# Minibinder variants against an archaeal CopG domain protein

The target is a ribbon-helix-helix protein CopG domain-containing protein from Archaea.

Target sequence: MSSASTSFSIPETMRDEIDVLVESGEYSSRSDVMRDAFRTFLRKNPEKRIRTTVELYKNGKVSLMRAAELAEMNLENYKEELNERGITVKTNKGDEEEKEAVEERL

Starting binder sequence: SELERRGREVLKKLQPIVPDADDYMIALFNHNIVMELAADPEKKETARQAAEFFEEFVEAVRGEHSPEAQGELEELAALLKEAAA

Folding the sequences together gives this model.
Amino acid sequence: MSSASTSFSIPETMRDEIDVLVESGEYSSRSDVMRDAFRTFLRKNPEKRIRTTVELYKNGKVSLMRAAELAEMNLENYKEELNERGITVKTNKGDEEEKEAVEERL
Amino acid sequence: SELERRGREVLKKLQPIVPDADDYMIALFNHNIVMELAADPEKKETARQAAEFFEEFVEAVRGEHSPEAQGELEELAALLKEAAA
């Protein structure tokens, strides 16, 4: 009777599980599995998801609308969230004006 | 911490050279969470697992980014592993 082969802790590396998903054809690459896993994690952790999108927006990596989409919030609710965090959304002109407004609200 | 400061410097370098918002978000999030968890002795193992996830991600995206971006991603992964050690 084999008692150790399936009840042993699965190898602690995530790599084997990812490889199975790619080999099954469910995902085209290991990186796609990991991107999907990360998005699923953020979907189940809304505070972490929102916080991350706020940093992306402040760093100029994404537009306001894209940040709201990534946060899974409509634009109006997302603007309210930014205001609660002291981030001003007054202008869509260059980063210079937004940076000044954020600094003033610290 | 010095490791956290160095990680933020790497993230600044990555910002203009990693165009995929998802990949940059993964780097940013994992840096912040590993540094936060590693500061708590009771959460070091969780920090290690998060650092390991990012290391695996950096290897998985090899060839999808410029050599410069890949090098900075590898630097960040090393910093996170050190912080979680």

All structures and outcomes described here are model predictions, and none comes from an experiment.

## Trial 1: D22E

With D22E in helix 2 of the starting binder, predicted affinity rises sharply. Asp22 already forms a salt bridge with target Arg39. Glutamate keeps it and also lies against the arginine, so the extra methylene probably gives a better fit. This becomes the running best.

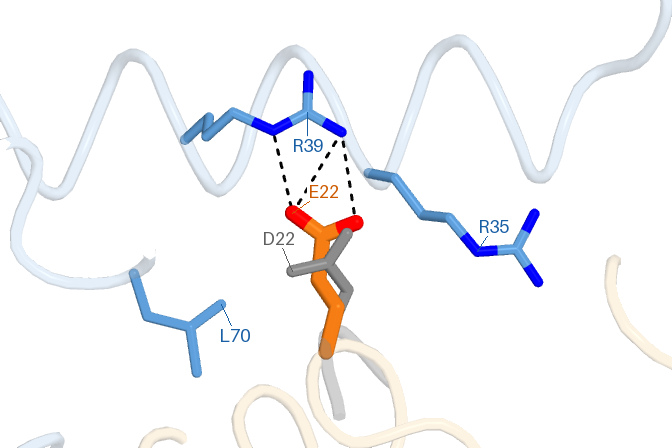
D22E near target Arg35, Arg39 and Leu70, with the old side chain gray, the new one orange and target residues blue. These views use one predicted model apiece and draw its polar contacts as dashes; only those that persist from model to model count as bonds in the text.

## Trial 2: E36G

E36G is predicted to impair binding severely and is dropped. Binder Glu36 only grazes target Arg51, and glycine makes no lasting contact. So small a loss hardly explains the result; glycine may instead destabilize helix 2.

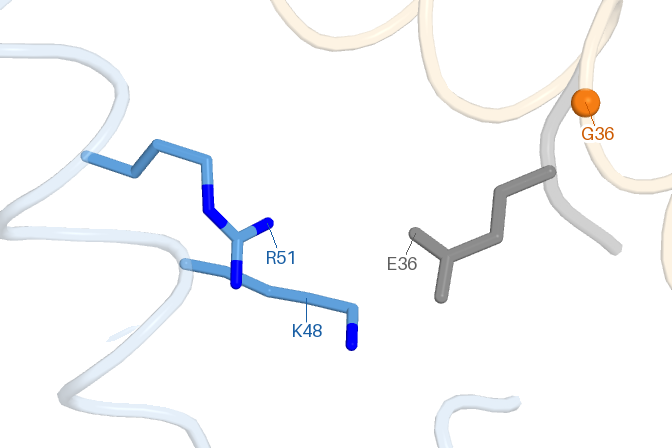
E36G beside target Lys48 and Arg51.

## Trial 3: L28R/E64L

The L28R/E64L variant is much less likely to bind, by the model, and is set aside. Binder Leu28 rests against target Thr52, Glu55 and Leu56, while Glu64, in a binder loop, hydrogen-bonds to target Ser31 and pairs with Arg35. The variant cannot be placed reliably. Either burying a charge at 28 or removing one at 64 could be responsible.

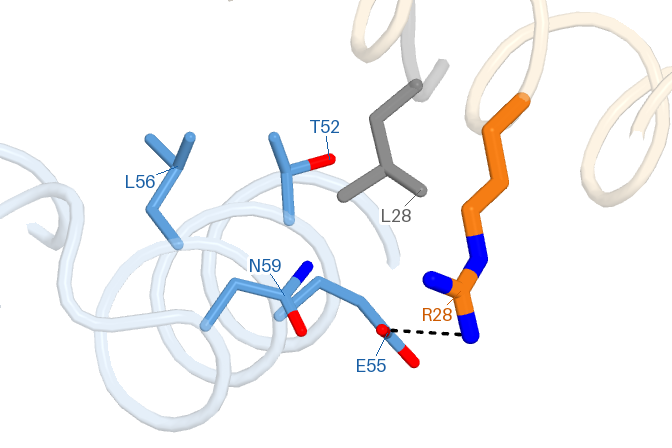
L28R among target Thr52, Glu55, Leu56 and Asn59.

## Trial 4: I33E/F53W

I33E/F53W is expected to enhance affinity, and both mutations join the running best. Binder Glu33 turns a nonpolar contact with target Lys48 into a salt bridge. In binder helix 3, Phe53 touches target Met34, whereas the larger tryptophan also reaches Met14 and Phe38. Both changes make chemical sense, but their contributions cannot be separated.

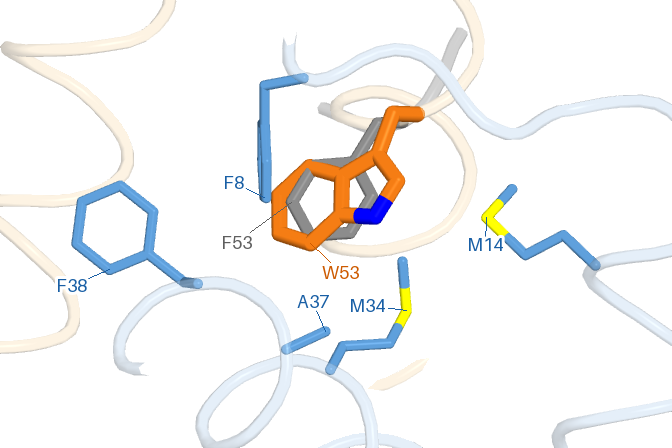
F53W with target residues including Met14, Met34 and Phe38.

## Trial 5: M25Y/E33Q

Predicted affinity falls steeply with M25Y/E33Q, so neither mutation is kept. Binder Met25 sits among target Phe38, Thr52, Thr53, Leu56 and Leu70. Tyrosine adds target Leu42 and a hydrogen bond to the Arg49 backbone, but binder Glu22, Ile26 and Trp53 lose some packing, and Gln33 gives up the salt bridge to target Lys48. The rigid ring may shift the interface, or the lost charge may be the greater cost.

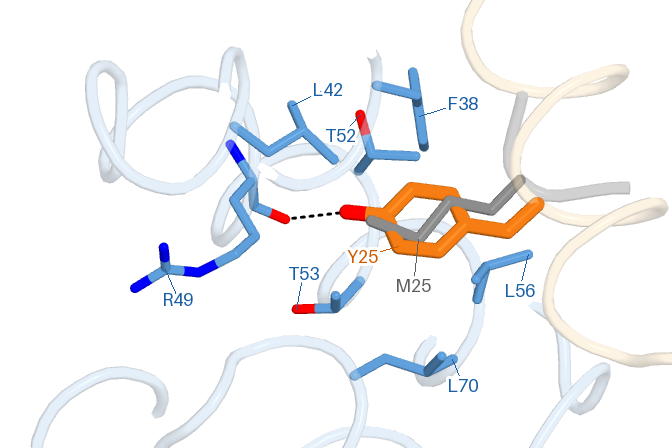
M25Y with target residues including Phe38, Leu42, Arg49, Leu56 and Leu70.

## Trial 6: E36I/E56R

E36I/E56R is predicted to be very harmful and is discarded. In the running best, binder Glu36 now pairs with target Arg51, and binder Glu56 with target Arg15 and Arg30. The model finds no convincing arrangement for the variant. Repulsion between the new arginine and the target's arginines is plausible, though Ile36 may contribute.

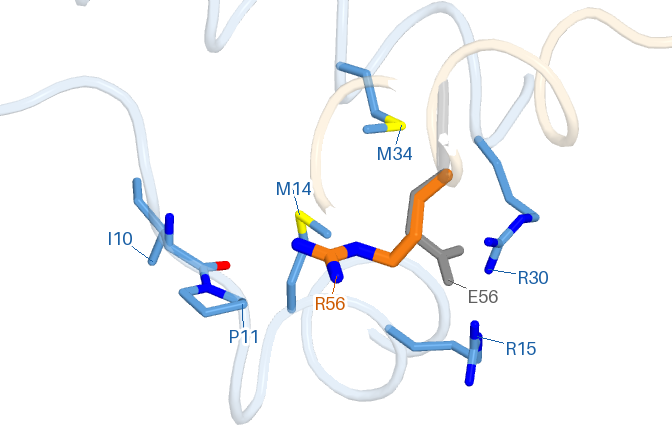
E56R laid onto the earlier design's pose, near target Arg15, Arg30 and Met34.

## Trial 7: A21Q/E22Q

A21Q/E22Q is expected to reduce affinity, and the running best stands. Binder Gln21 hydrogen-bonds to target Arg66, which alanine scarcely reaches. Binder Gln22 replaces its salt bridge with hydrogen bonds to target Arg39 and the Arg35 backbone, and binder Trp53 loses target Met14. Neutral hydrogen bonds may be a poor trade for the charge pair.

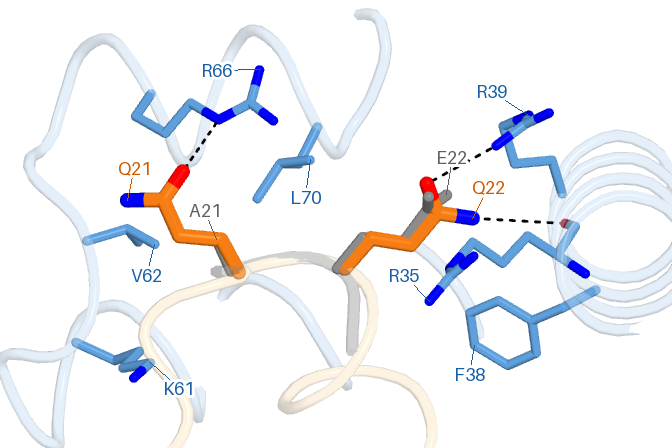
A21Q and E22Q near target Arg35, Arg39 and Arg66.

## Trial 8: V61H

By the model, V61H makes the design far less likely to bind, and it is not retained. Val61, in binder helix 3, only brushes target Ser31 and Arg35, yet the variant has no dependable binding mode. Lost contacts do not explain this; there may simply be no room for the ring.

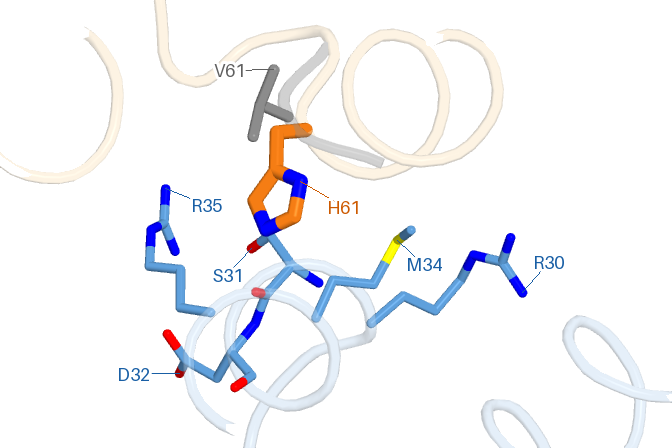
V61H superposed on the earlier design's pose, near target Ser31, Asp32 and Arg35.

## Trial 9: Q49R/E56I

Q49R/E56I is predicted to improve binding and becomes the running best. Binder Ile56 gives up the salt bridges to target Arg15 and Arg30 and nestles against Met14, Arg15 and Met34, while binder Glu59 takes over the pairing with Arg15. The site thus seems to gain nonpolar packing while Arg15 keeps a partner. Binder Gln49 hardly reaches target Glu12, and Arg49 has no persistent contact, but an effect from it cannot be excluded.

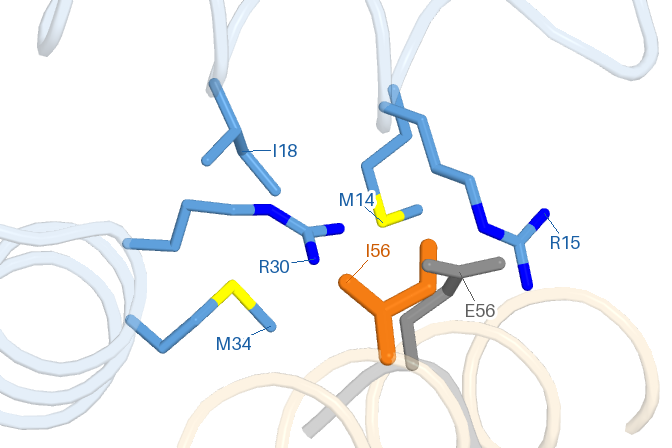
E56I among target Met14, Arg15, Ile18, Arg30 and Met34.

## Trial 10: Q15L/Y24L

Q15L/Y24L brings a large fall in predicted affinity and is dropped. In binder helix 1, Leu15 keeps the main-chain hydrogen bond to target Lys61 but cannot reproduce glutamine's bond to the Asn59 backbone. Binder Leu24 still touches target Lys61 but loses tyrosine's contact with Leu56. Either loss could loosen this end of the interface.

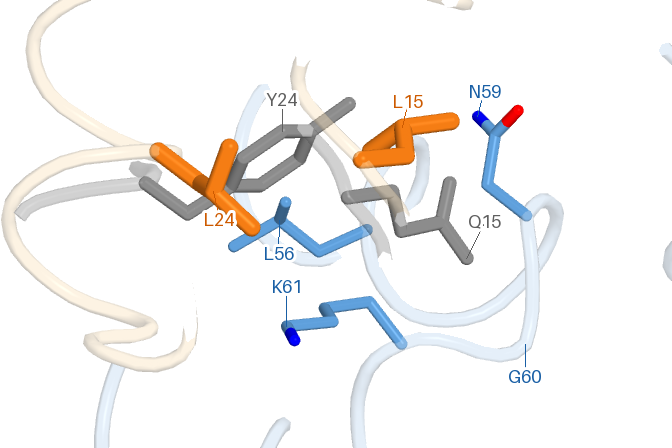
Q15L and Y24L beside target Leu56, Asn59, Gly60 and Lys61.

## Trial 11: I26V/E36M

I26V/E36M is predicted to be harmless but offers no clear gain, so the running best is unchanged. Binder Val26 keeps target Phe38 and loses Arg35, while binder Ile56 picks up target Pro11. Binder Met36 loses glutamate's faint contact with target Arg51. Because methionine suits helices, its tolerance here fits the idea that glycine's problem lies in the backbone.

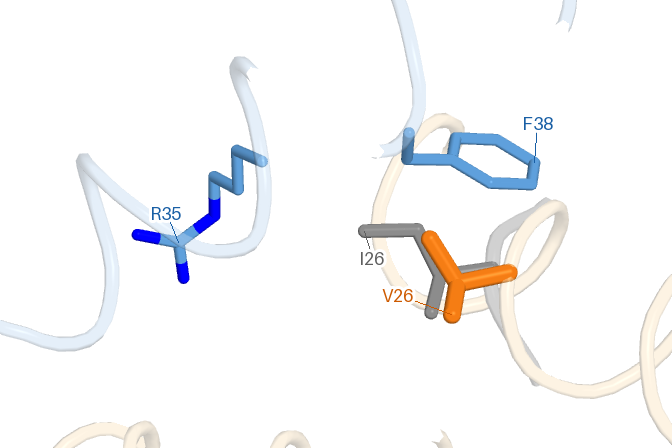
I26V next to target Arg35 and Phe38.

## Trial 12: A21E/F57M

Predicted affinity holds about level with A21E/F57M, and the pair is not carried forward. Unlike alanine, binder Glu21 settles against target Val62 and forms a salt bridge with Arg66. Binder Met57 preserves phenylalanine's contact with target Met34, while binder Ile26 loses target Arg35. The new bridge may be worth little, or the changes may cancel.

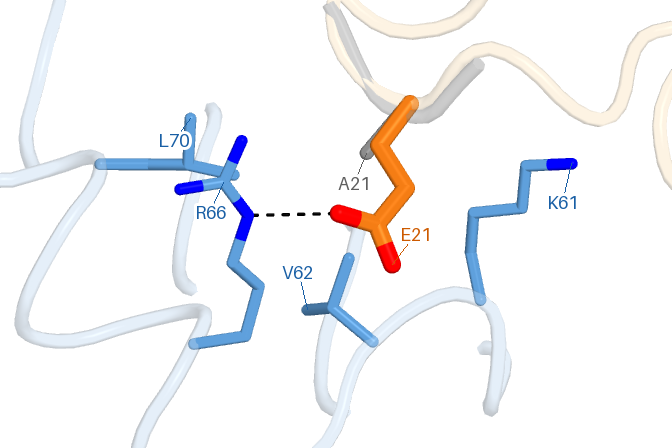
A21E with target Lys61, Val62, Arg66 and Leu70.

## Trial 13: I26Y/A60Q

I26Y/A60Q is expected to reduce affinity greatly and is set aside. Binder Ile26 fits against target Arg35 and Phe38, and binder Ala60 against target Arg30 and Ser31. The variant's placement is uncertain, but both mutations add bulk where the proteins already meet, so crowding is a reasonable guess.

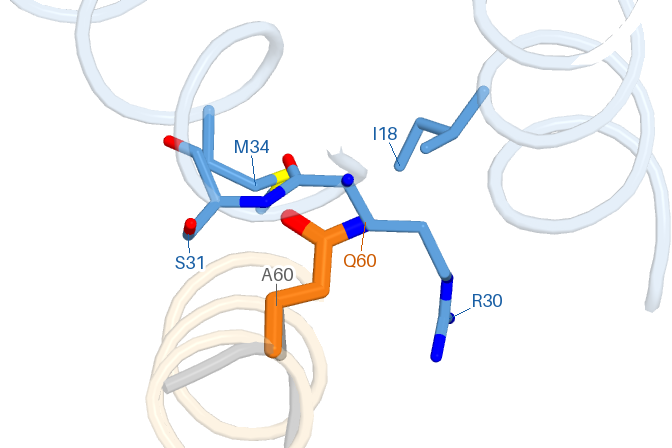
A60Q overlaid on the earlier design's pose, near target Ile18, Arg30, Ser31 and Met34.

## Trial 14: F29W/F57V

With F29W/F57V the design is much less likely to bind, by the model, and the running best stays. Binder Phe29 is surrounded by target Phe38, Phe41, Leu42 and Lys48, and binder Phe57 leans on target Met34. No trustworthy complex emerges for the variant. Tryptophan may overfill its site, or valine may be too short to do what phenylalanine and methionine do at 57.

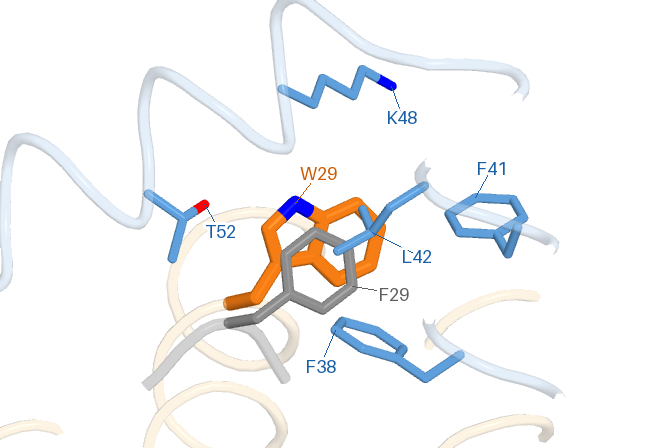
F29W among target Phe38, Phe41, Leu42, Lys48 and Thr52.

## Trial 15: L28K

L28K is predicted to be strongly harmful and is discarded. Binder Lys28 still touches target Glu55, without forming a salt bridge, and loses leucine's contacts with Thr52 and Leu56. The site appears to need nonpolar packing despite the nearby acid, which also fits the L28R/E64L result.

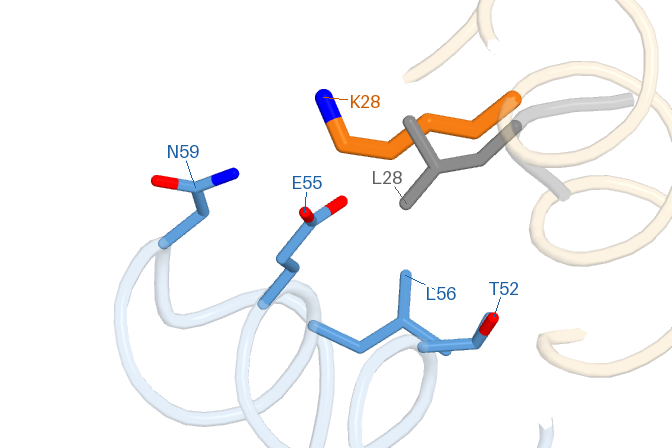
L28K beside target Thr52, Glu55, Leu56 and Asn59.

## Trial 16: Y24M/I56L

Y24M/I56L is predicted to impair binding and is not kept. Binder Met24, like leucine before it, retains target Lys61 but loses Leu56. At binder position 56, leucine keeps target Met14 and Met34 but no longer meets Arg15. Thinner packing at either site could account for the decline.

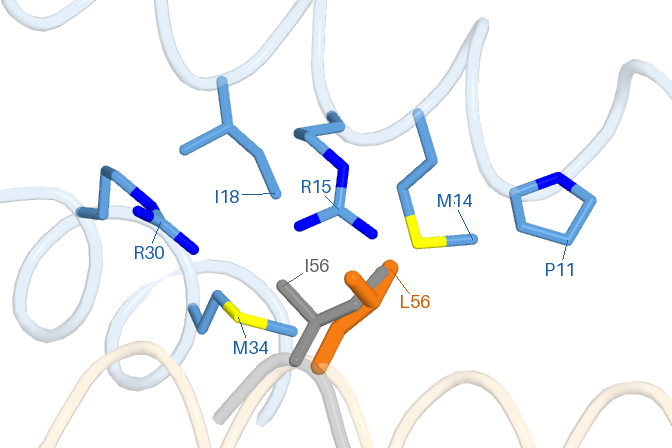
I56L with target residues including Met14, Arg15 and Met34.

## The best design and what the target wants

The best design overall is that of trial 9, carrying D22E/I33E/Q49R/F53W/E56I. By the model, it is far more likely to bind than the start, and its interface is predicted with confidence.

Final binder sequence: SELERRGREVLKKLQPIVPDAEDYMIALFNHNEVMELAADPEKKETARRAAEWFEIFVEAVRGEHSPEAQGELEELAALLKEAAA

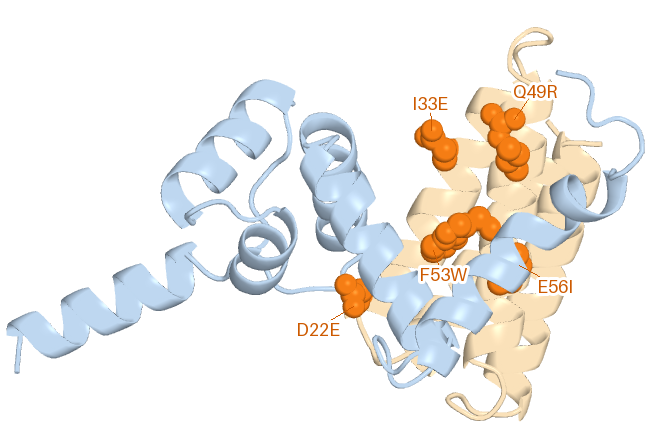
The final complex, with the target pale blue, the binder pale orange and side chains that differ from the start as orange spheres.

The predictions favor a nonpolar face on binder helix 2, where Tyr24, Met25, Ile26, Leu28 and Phe29 cover the target surface around Phe38, Leu42, Thr52 and Leu56. On binder helix 3, they favor Trp53 and Ile56 against target Met14 and Met34, with phenylalanine or apparently methionine at 57 and a small residue at 60.

Around this core, they favor acids facing the target's basic residues: binder Glu22 with target Arg39, Asp23 and Glu64 with target Arg35, Glu33 with target Lys48, and Glu59 with target Arg15. Reach seems to matter, since glutamate is strongly preferred to aspartate at 22. Hydrogen bonds complete the interface, linking binder Gln15 and the Val18 backbone to the target's Asn59 to Lys61 segment, and binder Asn32 to target Glu55.

The clearest things to avoid in the binder are lysine at 28, glycine at 36 and histidine at 61, each tested alone. Paired mutations suggest, less firmly, avoiding extra bulk at 25, 26, 29 and 60, arginine at 56, valine at 57, and loss of the Gln15 amide, the Tyr24 ring or the acids at 22, 33 and 64. New contacts alone do not ensure higher predicted affinity, especially when existing packing or charge pairs are lost along the way.